# Designing a small helical binder for a Penicillium I9 domain

An isoleucine sits in a surface loop of the target, just after an asparagine and a proline, offering a greasy side chain among exposed backbone groups. The target is an inhibitor I9 domain-containing protein from Penicillium, and the sequence here may be just one domain of it. Every structure and binding outcome described below is a computational prediction, not a measurement.

Target sequence: MAENDYVVVFKDTATNDQIDKYANRVTNAGGSIHSIYYRNDNPIIYGFIAGIPHHIYSSFQDDDLIEYVEDVEAKEPL

Starting binder, 76 residues: NPGAPISERQRARLIRMLENAEIHVTELGLDFLLPPIDEMLDALRNDPGVTEGDGERFMRVILFIVIIPWKYLKAQ

The predicted pose of the binder on its target:
């Protein structure tokens, strides 16, 4: 099953329990959670890096709690 | 409206993200990332002309900083 790696950033209104539900959707669809940031001390972002299967990727882009979904291989701005 | 002034909520959010990024970058020894972080913080703290378009660009840099440690470990 084809998948790409993404960083997913949630809006500051999202709770940790809500973000957990999205992480579970990824694993339930056959994807992988690579890194979790939203429960760290001094988190940079509220979100995670995940391998998201292609067939569910678009649902993450249209979600009201998600602010950014960025391909890990996106062009470096620096 | 990428030319509109950045909202105060988004300004504060980006400042928090960048302050936390400095802590993690320093802990990881990735000092080459400190100058761009300091430049963005200076703009967000001191320049009332920061736009929503600037904020989106700053967010993309923040996400790059988040991804680097993961990419580096994955390459190892």
């Amino acid at each position: 099953m084809a998948e790409n790696d993404y960083v997913v950033v949630f809006k500051d209104t999202a709770t940790n329990d809500q973000i957990d539900k999205y992480a579970n959707r990824v694993t339930n669809a056959g994807g992988s959670i690579h890194s979790i940031y939203y429960r760290n001390d001094n988190p940079i972002i509220y979100g995670f890096i995940a391998g998201i299967p292609h067939h569910i990727y678009s649902s993450f882009q249209d979600d009201d709690l998600i602010e950014y979904v960025e391909d890990v291989e996106a062009k470096e701005p620096l | 409206n990428p030319g509109a002034p950045i909202s105060e909520r988004q300004r504060a959010r980006l400042i928090r993200m960048l302050e936390n990024a400095e802590i993690h970058v320093t802990e990881l020894g990735l000092d080459f990332l400190l100058p761009p972080i300091d430049e963005m913080l200076d703009a967000l703290r001191n320049d009332p002309g920061v736009t929503e378009g600037d904020g989106e660009r700053f967010m993309r840099v923040i996400l790059f900083i988040v991804i680097i440690p993961w990419k580096y470990l994955k390459a190892q």

That isoleucine is the target's I44. Binder helix 1 runs along its loop and reaches the target's D12 and E67, while helix 3 lies across the neighboring strands and the tail. Swaps are always in the binder, and each trial is compared with the reference, the best design up to that point.

## The strand face and the loop beside it

Trial 1 swaps V to Q at position 61 and L to Y at position 63. The valine rests against P77 and L78 in the target's tail, and the leucine against its V7 and E70. The pair is predicted to destabilize the complex greatly. The glutamine only grazes the target's L78, and the tyrosine lies against V9, I45 and Y68 instead of the leucine's partners. The binder's R13 and R16 lose their hydrogen bonds to the target backbone, and its M59 leaves the target's Y68. Either swap could be responsible.

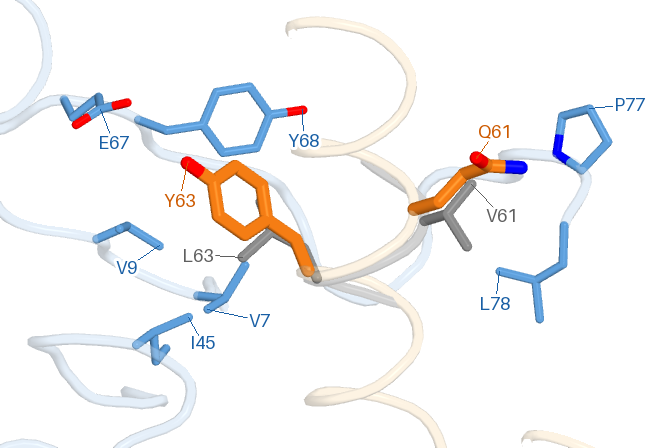
V to Q at position 61 and L to Y at position 63, with old side chains in gray, new ones in orange and target residues, including V7, Y68 and L78, in blue. In every panel, a dashed line is a polar contact in that particular model; the text goes by what most predictions agree on, which may be fewer bonds.

Trial 2 combines R to W at position 16 with W to L at position 70. The arginine hydrogen bonds to the backbone of the target's P43, and the tryptophan spreads over its D5, H34, I49 and V72. Predicted affinity falls sharply. The binder cannot be placed reliably, so there are no new contacts to read. Leucine may be too small to cover the tryptophan's patch, but the new bulk at position 16 could also be the cause.

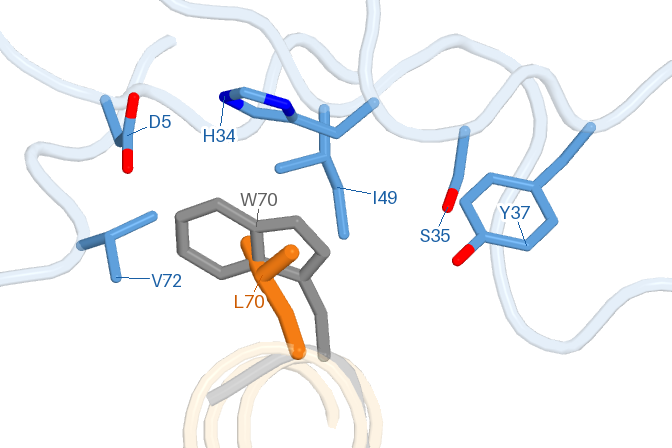
W to L at position 70, near the target's D5, H34, I49 and V72.

Trial 3 makes R to K at position 16 and M to I at position 17, where the old residues meet the target's P43 backbone and I44, respectively. This design is expected to be a weaker binder. Isoleucine still reaches I44, but lysine finds no lasting partner, and the binder's N20, V61 and F64 each lose some contact. The shorter charged side chain or the branched neighbor may shift how helix 1 sits.

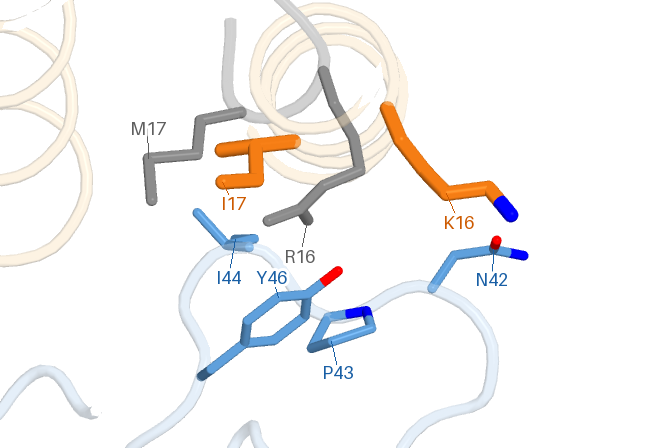
R to K at position 16 and M to I at position 17, beside the target's P43 and I44.

Trial 4 removes a side chain that leans on the target's V72, with I to G at position 67. Predicted affinity is essentially unchanged, and the starting design remains the reference. Glycine makes only faint contact, while the binder's V66 picks up the target's V7, and its E56 and L63 pick up Y68. This repacking may offset the missing isoleucine.

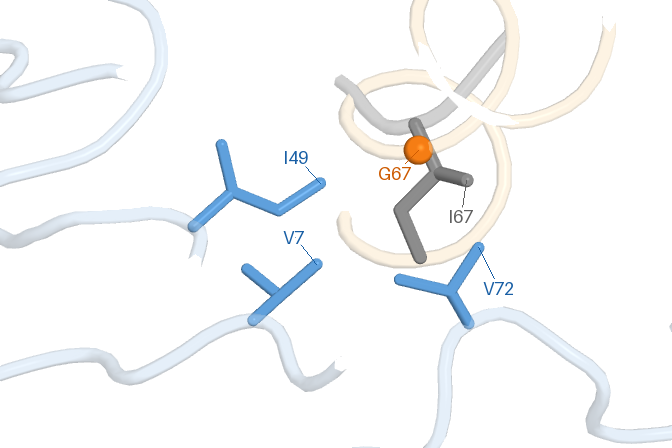
I to G at position 67, facing the target's V7, I49 and V72.

Trial 5 tests L to Y at position 63 alone, again replacing the leucine against the target's V7 and E70. The swap is computed to be strongly unfavorable. Tyrosine once more lies against the target's V9, I45 and Y68, now with a hydrogen bond to E67, while the binder's M59 loses Y68 and its V61 loses P77. The ring probably does not fit the leucine's space and displaces its neighbors. This swap alone could account for trial 1.

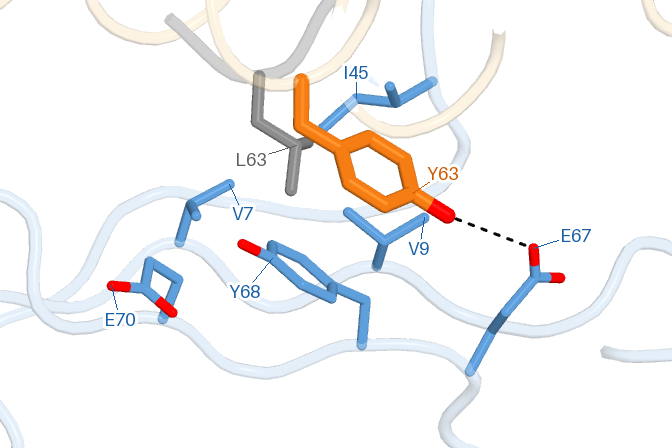
L to Y at position 63, among the target's V7, V9, I45, E67, Y68 and E70.

Trial 6 swaps V to Y at position 66, where valine nestles among the target's Y37, I44 and I45. A much weaker binder is expected. No dependable bound arrangement emerges, which suggests that this hydrophobic hollow has no room for an aromatic ring.

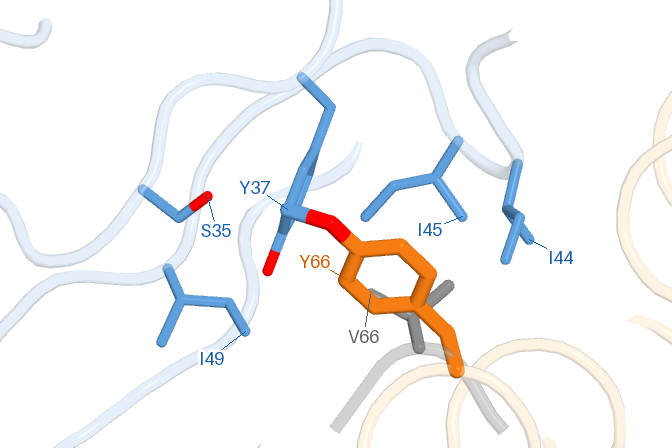
V to Y at position 66, with the target's Y37, I44 and I45.

## The tail and the asparagine loop

Trial 7 pairs I to R at position 23 with F to Q at position 64. The isoleucine touches the target's N42, and the phenylalanine covers its E76, P77 and L78. Together they are predicted to stabilize the complex, and both enter the reference. Arginine only brushes N42, and glutamine keeps just E76. The binder's M17 gains the target's I45 and its W70 hydrogen bonds to S35, although its R16 releases P43. Polar side chains may suit these edge positions near polar target groups, but neither swap can be credited separately.

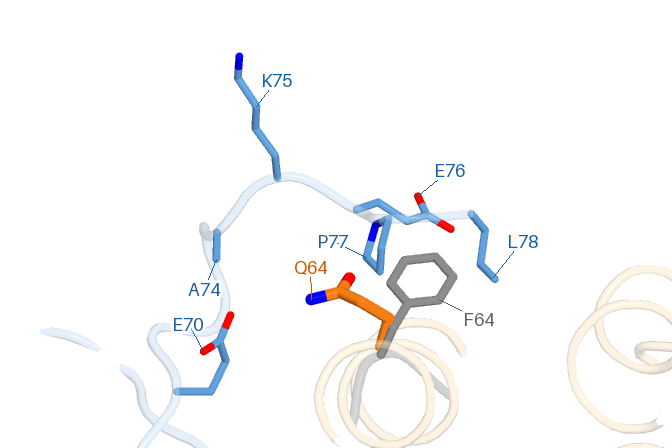
F to Q at position 64, alongside the target's E70, E76, P77 and L78.

Trial 8 is N to Q at position 20. The asparagine fits against the target's N42, P43 and I44 and hydrogen bonds to the P43 backbone. Predicted affinity falls. Glutamine touches the same residues without that bond, and the binder's M17, Q64 and W70 lose their links to the target's I45, E76 and S35. The extra methylene likely carries the amide past its partner.

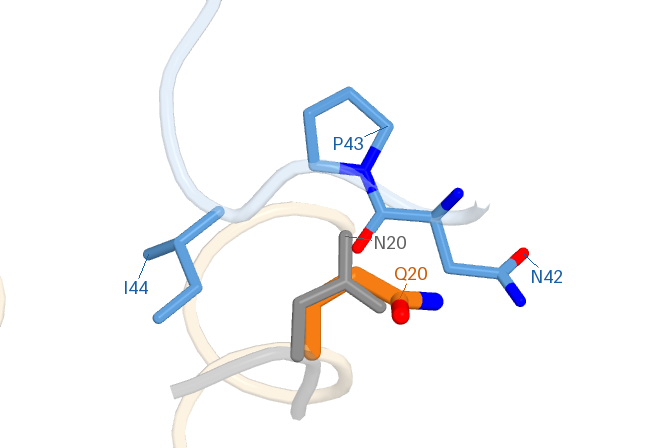
N to Q at position 20, against the target's N42, P43 and I44.

Trial 9 makes A to V at position 21 and I to V at position 68. The alanine sits against the target's I44, while the isoleucine just skims its L78. The combination is computed to be highly unfavorable. The valine at 21 hardly meets I44, the one at 68 has no persistent contact, and the binder's M17 also comes off I44. A branched side chain may hold helix 1 away from the loop, though the swap at 68 could contribute.

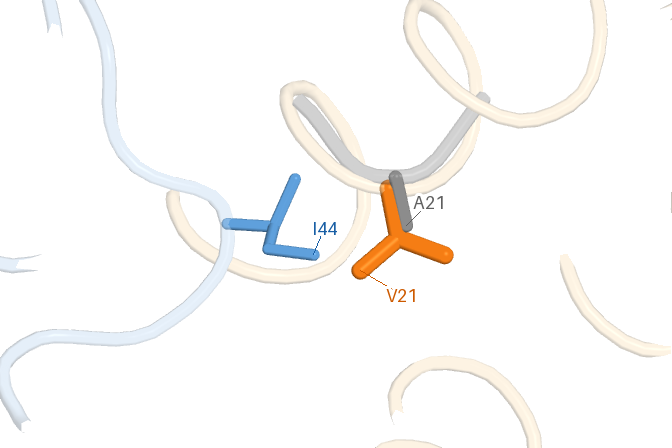
A to V at position 21, opposite the target's I44.

Trial 10 introduces H to E at position 24 and E to D at position 56. The histidine hydrogen bonds to the target's N42 backbone and touches I44, and the glutamate at 56 lightly touches its Y68. The result is expected to be a stronger binder, so both swaps are carried forward. E24 of the binder keeps the I44 contact without the backbone bond, its D56 hydrogen bonds to Y68, and its R60 gains the target's E76. The shorter acid may be better placed for the tyrosine hydroxyl, although neither swap is tested alone.

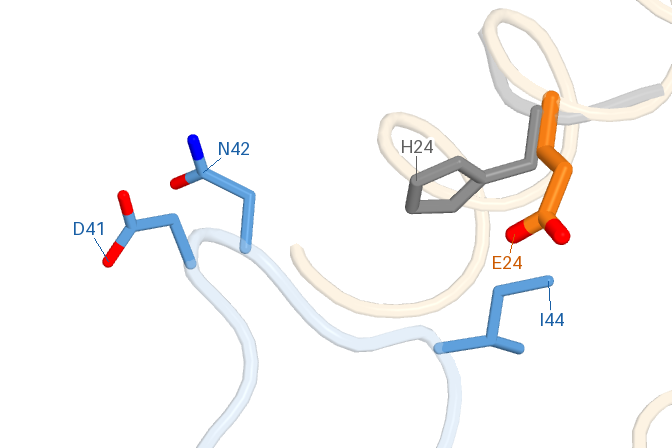
H to E at position 24, near the target's D41, N42 and I44.

## The acidic patch, the loop and the hollow

Trial 11 swaps R to Q at position 13. The arginine forms a salt bridge with the target's E67, hydrogen bonds to its F10 backbone and touches D12. Predicted affinity holds about level, and the reference keeps arginine. Glutamine hydrogen bonds to the backbone of both F10 and D12, while the binder's R9 moves its salt bridge from D12 to E67, close to the like charge of the target's K11. These trades apparently cancel.

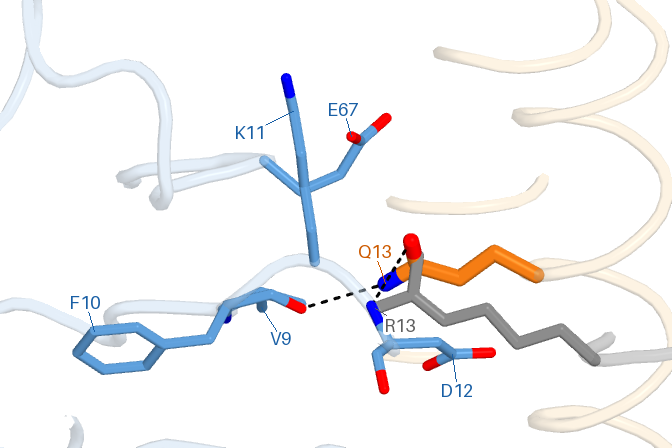
R to Q at position 13, with the target's F10, K11, D12 and E67.

Trial 12 combines N to Q at position 20 with R to Y at position 23. In the current reference, both old residues hydrogen bond to the target's N42 backbone, and the asparagine also bonds to that of P43. The swaps are predicted to destabilize the complex. Glutamine retains the N42 bond but loses P43, and tyrosine makes no consistent contact. The binder's R16 gains backbone bonds to the target's P43 and I44, seemingly too little to compensate. The missing bond at position 20 echoes trial 8.

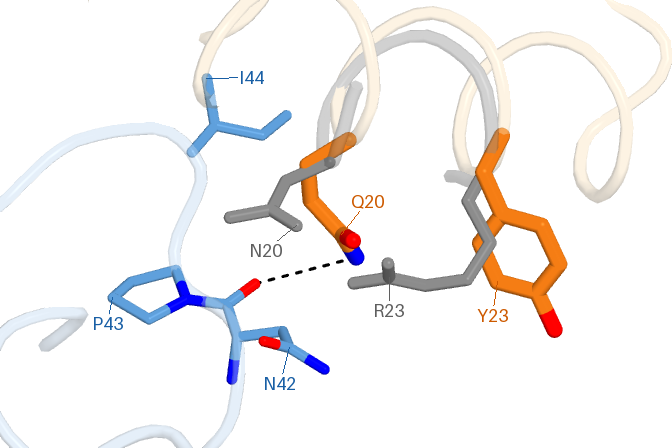
N to Q at position 20 and R to Y at position 23, by the target's N42, P43 and I44.

Trial 13 makes E to H at position 24 and V to I at position 66. The glutamate touches the target's I44, and the valine its Y37, I44 and I45. Predicted affinity drops steeply. Both new residues keep the same partners, and the binder's R60 loses the target's E76. The contacts do little to explain so large a change.

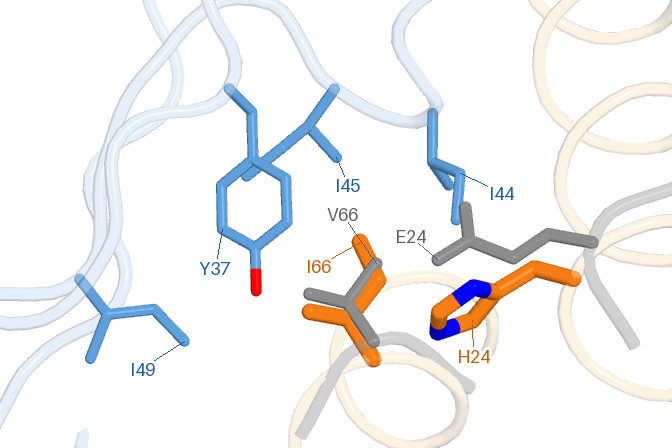
E to H at position 24 and V to I at position 66, around the target's Y37, I44 and I45.

Trial 14 repeats V to I at position 66, in the same hollow, with R to K at position 9, where arginine forms a salt bridge with the target's D12. This too is expected to be a far weaker binder. Lysine scarcely reaches D12, while isoleucine keeps the valine's partners. The lost salt bridge may matter, but the isoleucine is common to both trials. Together with trial 6, this suggests that even one extra carbon crowds the hollow.

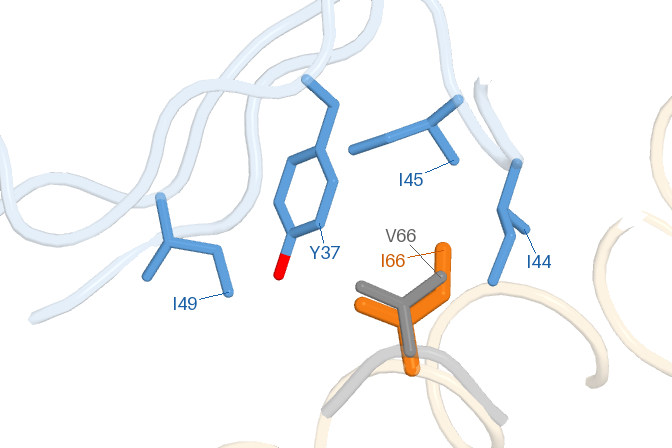
V to I at position 66, with the target's Y37, I44, I45 and I49.

Trial 15 joins N to Q at position 20 to V to L at position 61. The asparagine bonds to the target's N42 and P43 backbone, and the valine now only grazes its P77 and L78. The pair is computed to be very unfavorable. Glutamine hydrogen bonds to the N42 backbone and side chain but again misses the P43 bond. Leucine reaches the target's E76 and L78, while the binder's L33 loses L78 and its W70 loses the S35 bond. The glutamine is a likely cause, and the larger leucine may add to the cost.

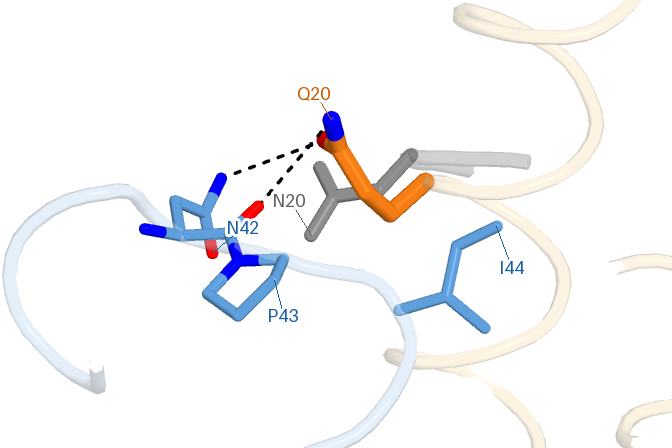
N to Q at position 20, next to the target's N42, P43 and I44.

## The body of helix 3 and the rim

Trial 16 swaps P to V at position 69, a helix 3 residue with no regular contact with the target. Predicted affinity rises, and the valine joins the reference. It makes no regular contact either, yet the binder's E24 and E27 now hydrogen bond to the target's N42. The binder's N20 gives up its N42 bond and I44 contact but keeps its bond to P43. Proline lacks the backbone NH that a helix uses for hydrogen bonding, so replacing it plausibly steadies helix 3 and indirectly adjusts the fit.

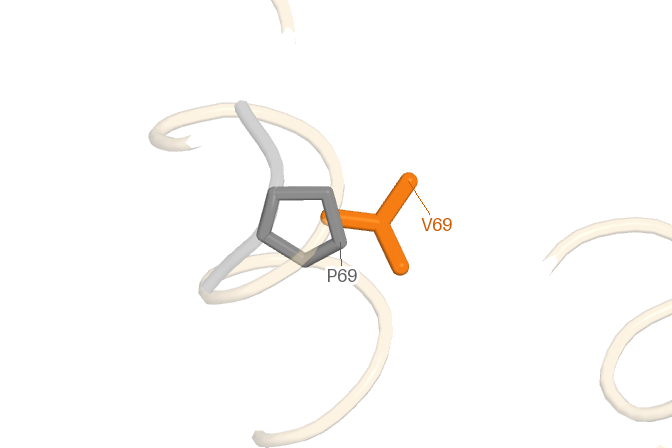
P to V at position 69, with no target residue near enough to be drawn.

Trial 17 makes R to E at position 23 and V to I at position 61. The arginine rests on the target's N42, and the valine makes glancing contact with its L78. The pair is computed to be roughly neutral and is not kept. Both new side chains touch those partners only lightly, the binder's E24 loses the target's N42 and I44, and its L63 gains V9. These rim positions appear to tolerate some variation.

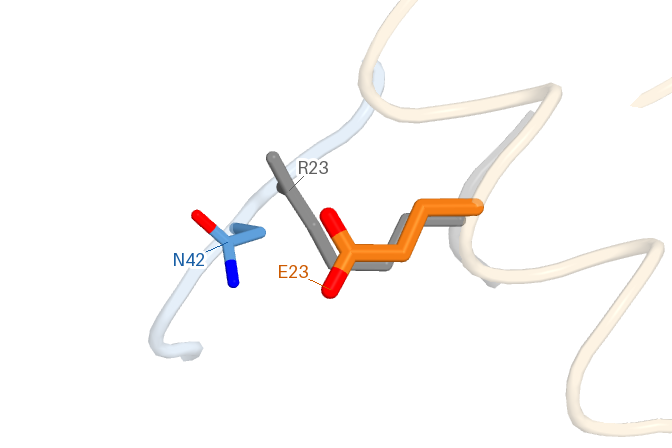
R to E at position 23, beside the target's N42.

## What the target asks of a binder

The best design is the one from trial 16, with R23, E24, D56, Q64 and V69 in place of the starting residues. It is expected to be a much stronger binder than the start, and its interface is predicted with confidence.

Final binder: NPGAPISERQRARLIRMLENAEREVTELGLDFLLPPIDEMLDALRNDPGVTEGDGDRFMRVILQIVIIVWKYLKAQ

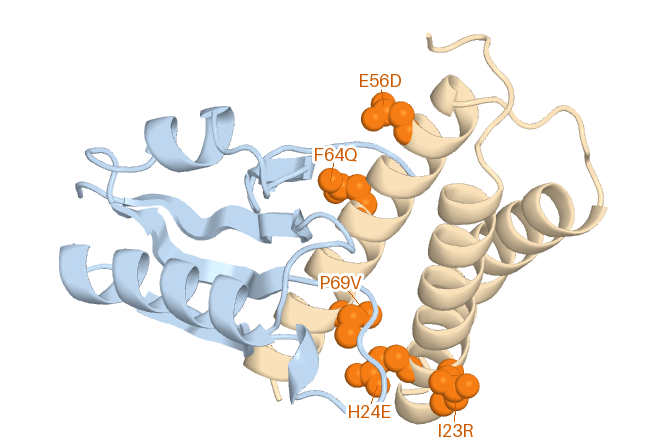
The final complex, with the target in pale blue, the binder in pale orange and side chains that differ from the start as orange spheres.

The predictions favor a closely fitted hydrophobic center on helix 3. The binder's V66 suits the hollow at the target's V7, Y37, I44 and I45, and its L63 lies against Y68 and E70. Its W70 covers the target's H34, I49 and V72, though tryptophan is only ever replaced alongside another swap. On helix 1, they favor the short amide of N20 for the target's P43 backbone and, less certainly, the small A21 against I44.

Around this center, the predictions favor polar side chains. The binder's R9 and R13 pair with the target's D12 and E67, its E24 and E27 bond to N42, its D56 to Y68, and its Q64 to E70. Positions 13 and 67 accept glutamine and glycine, respectively, with little predicted change.

The predictions argue against tyrosine at 63 or 66, glutamine at 20 and proline at 69, and paired swaps also cast doubt on isoleucine at 66 and valine at 21. In these models, extra bulk at the center is costly even when it brings new contacts.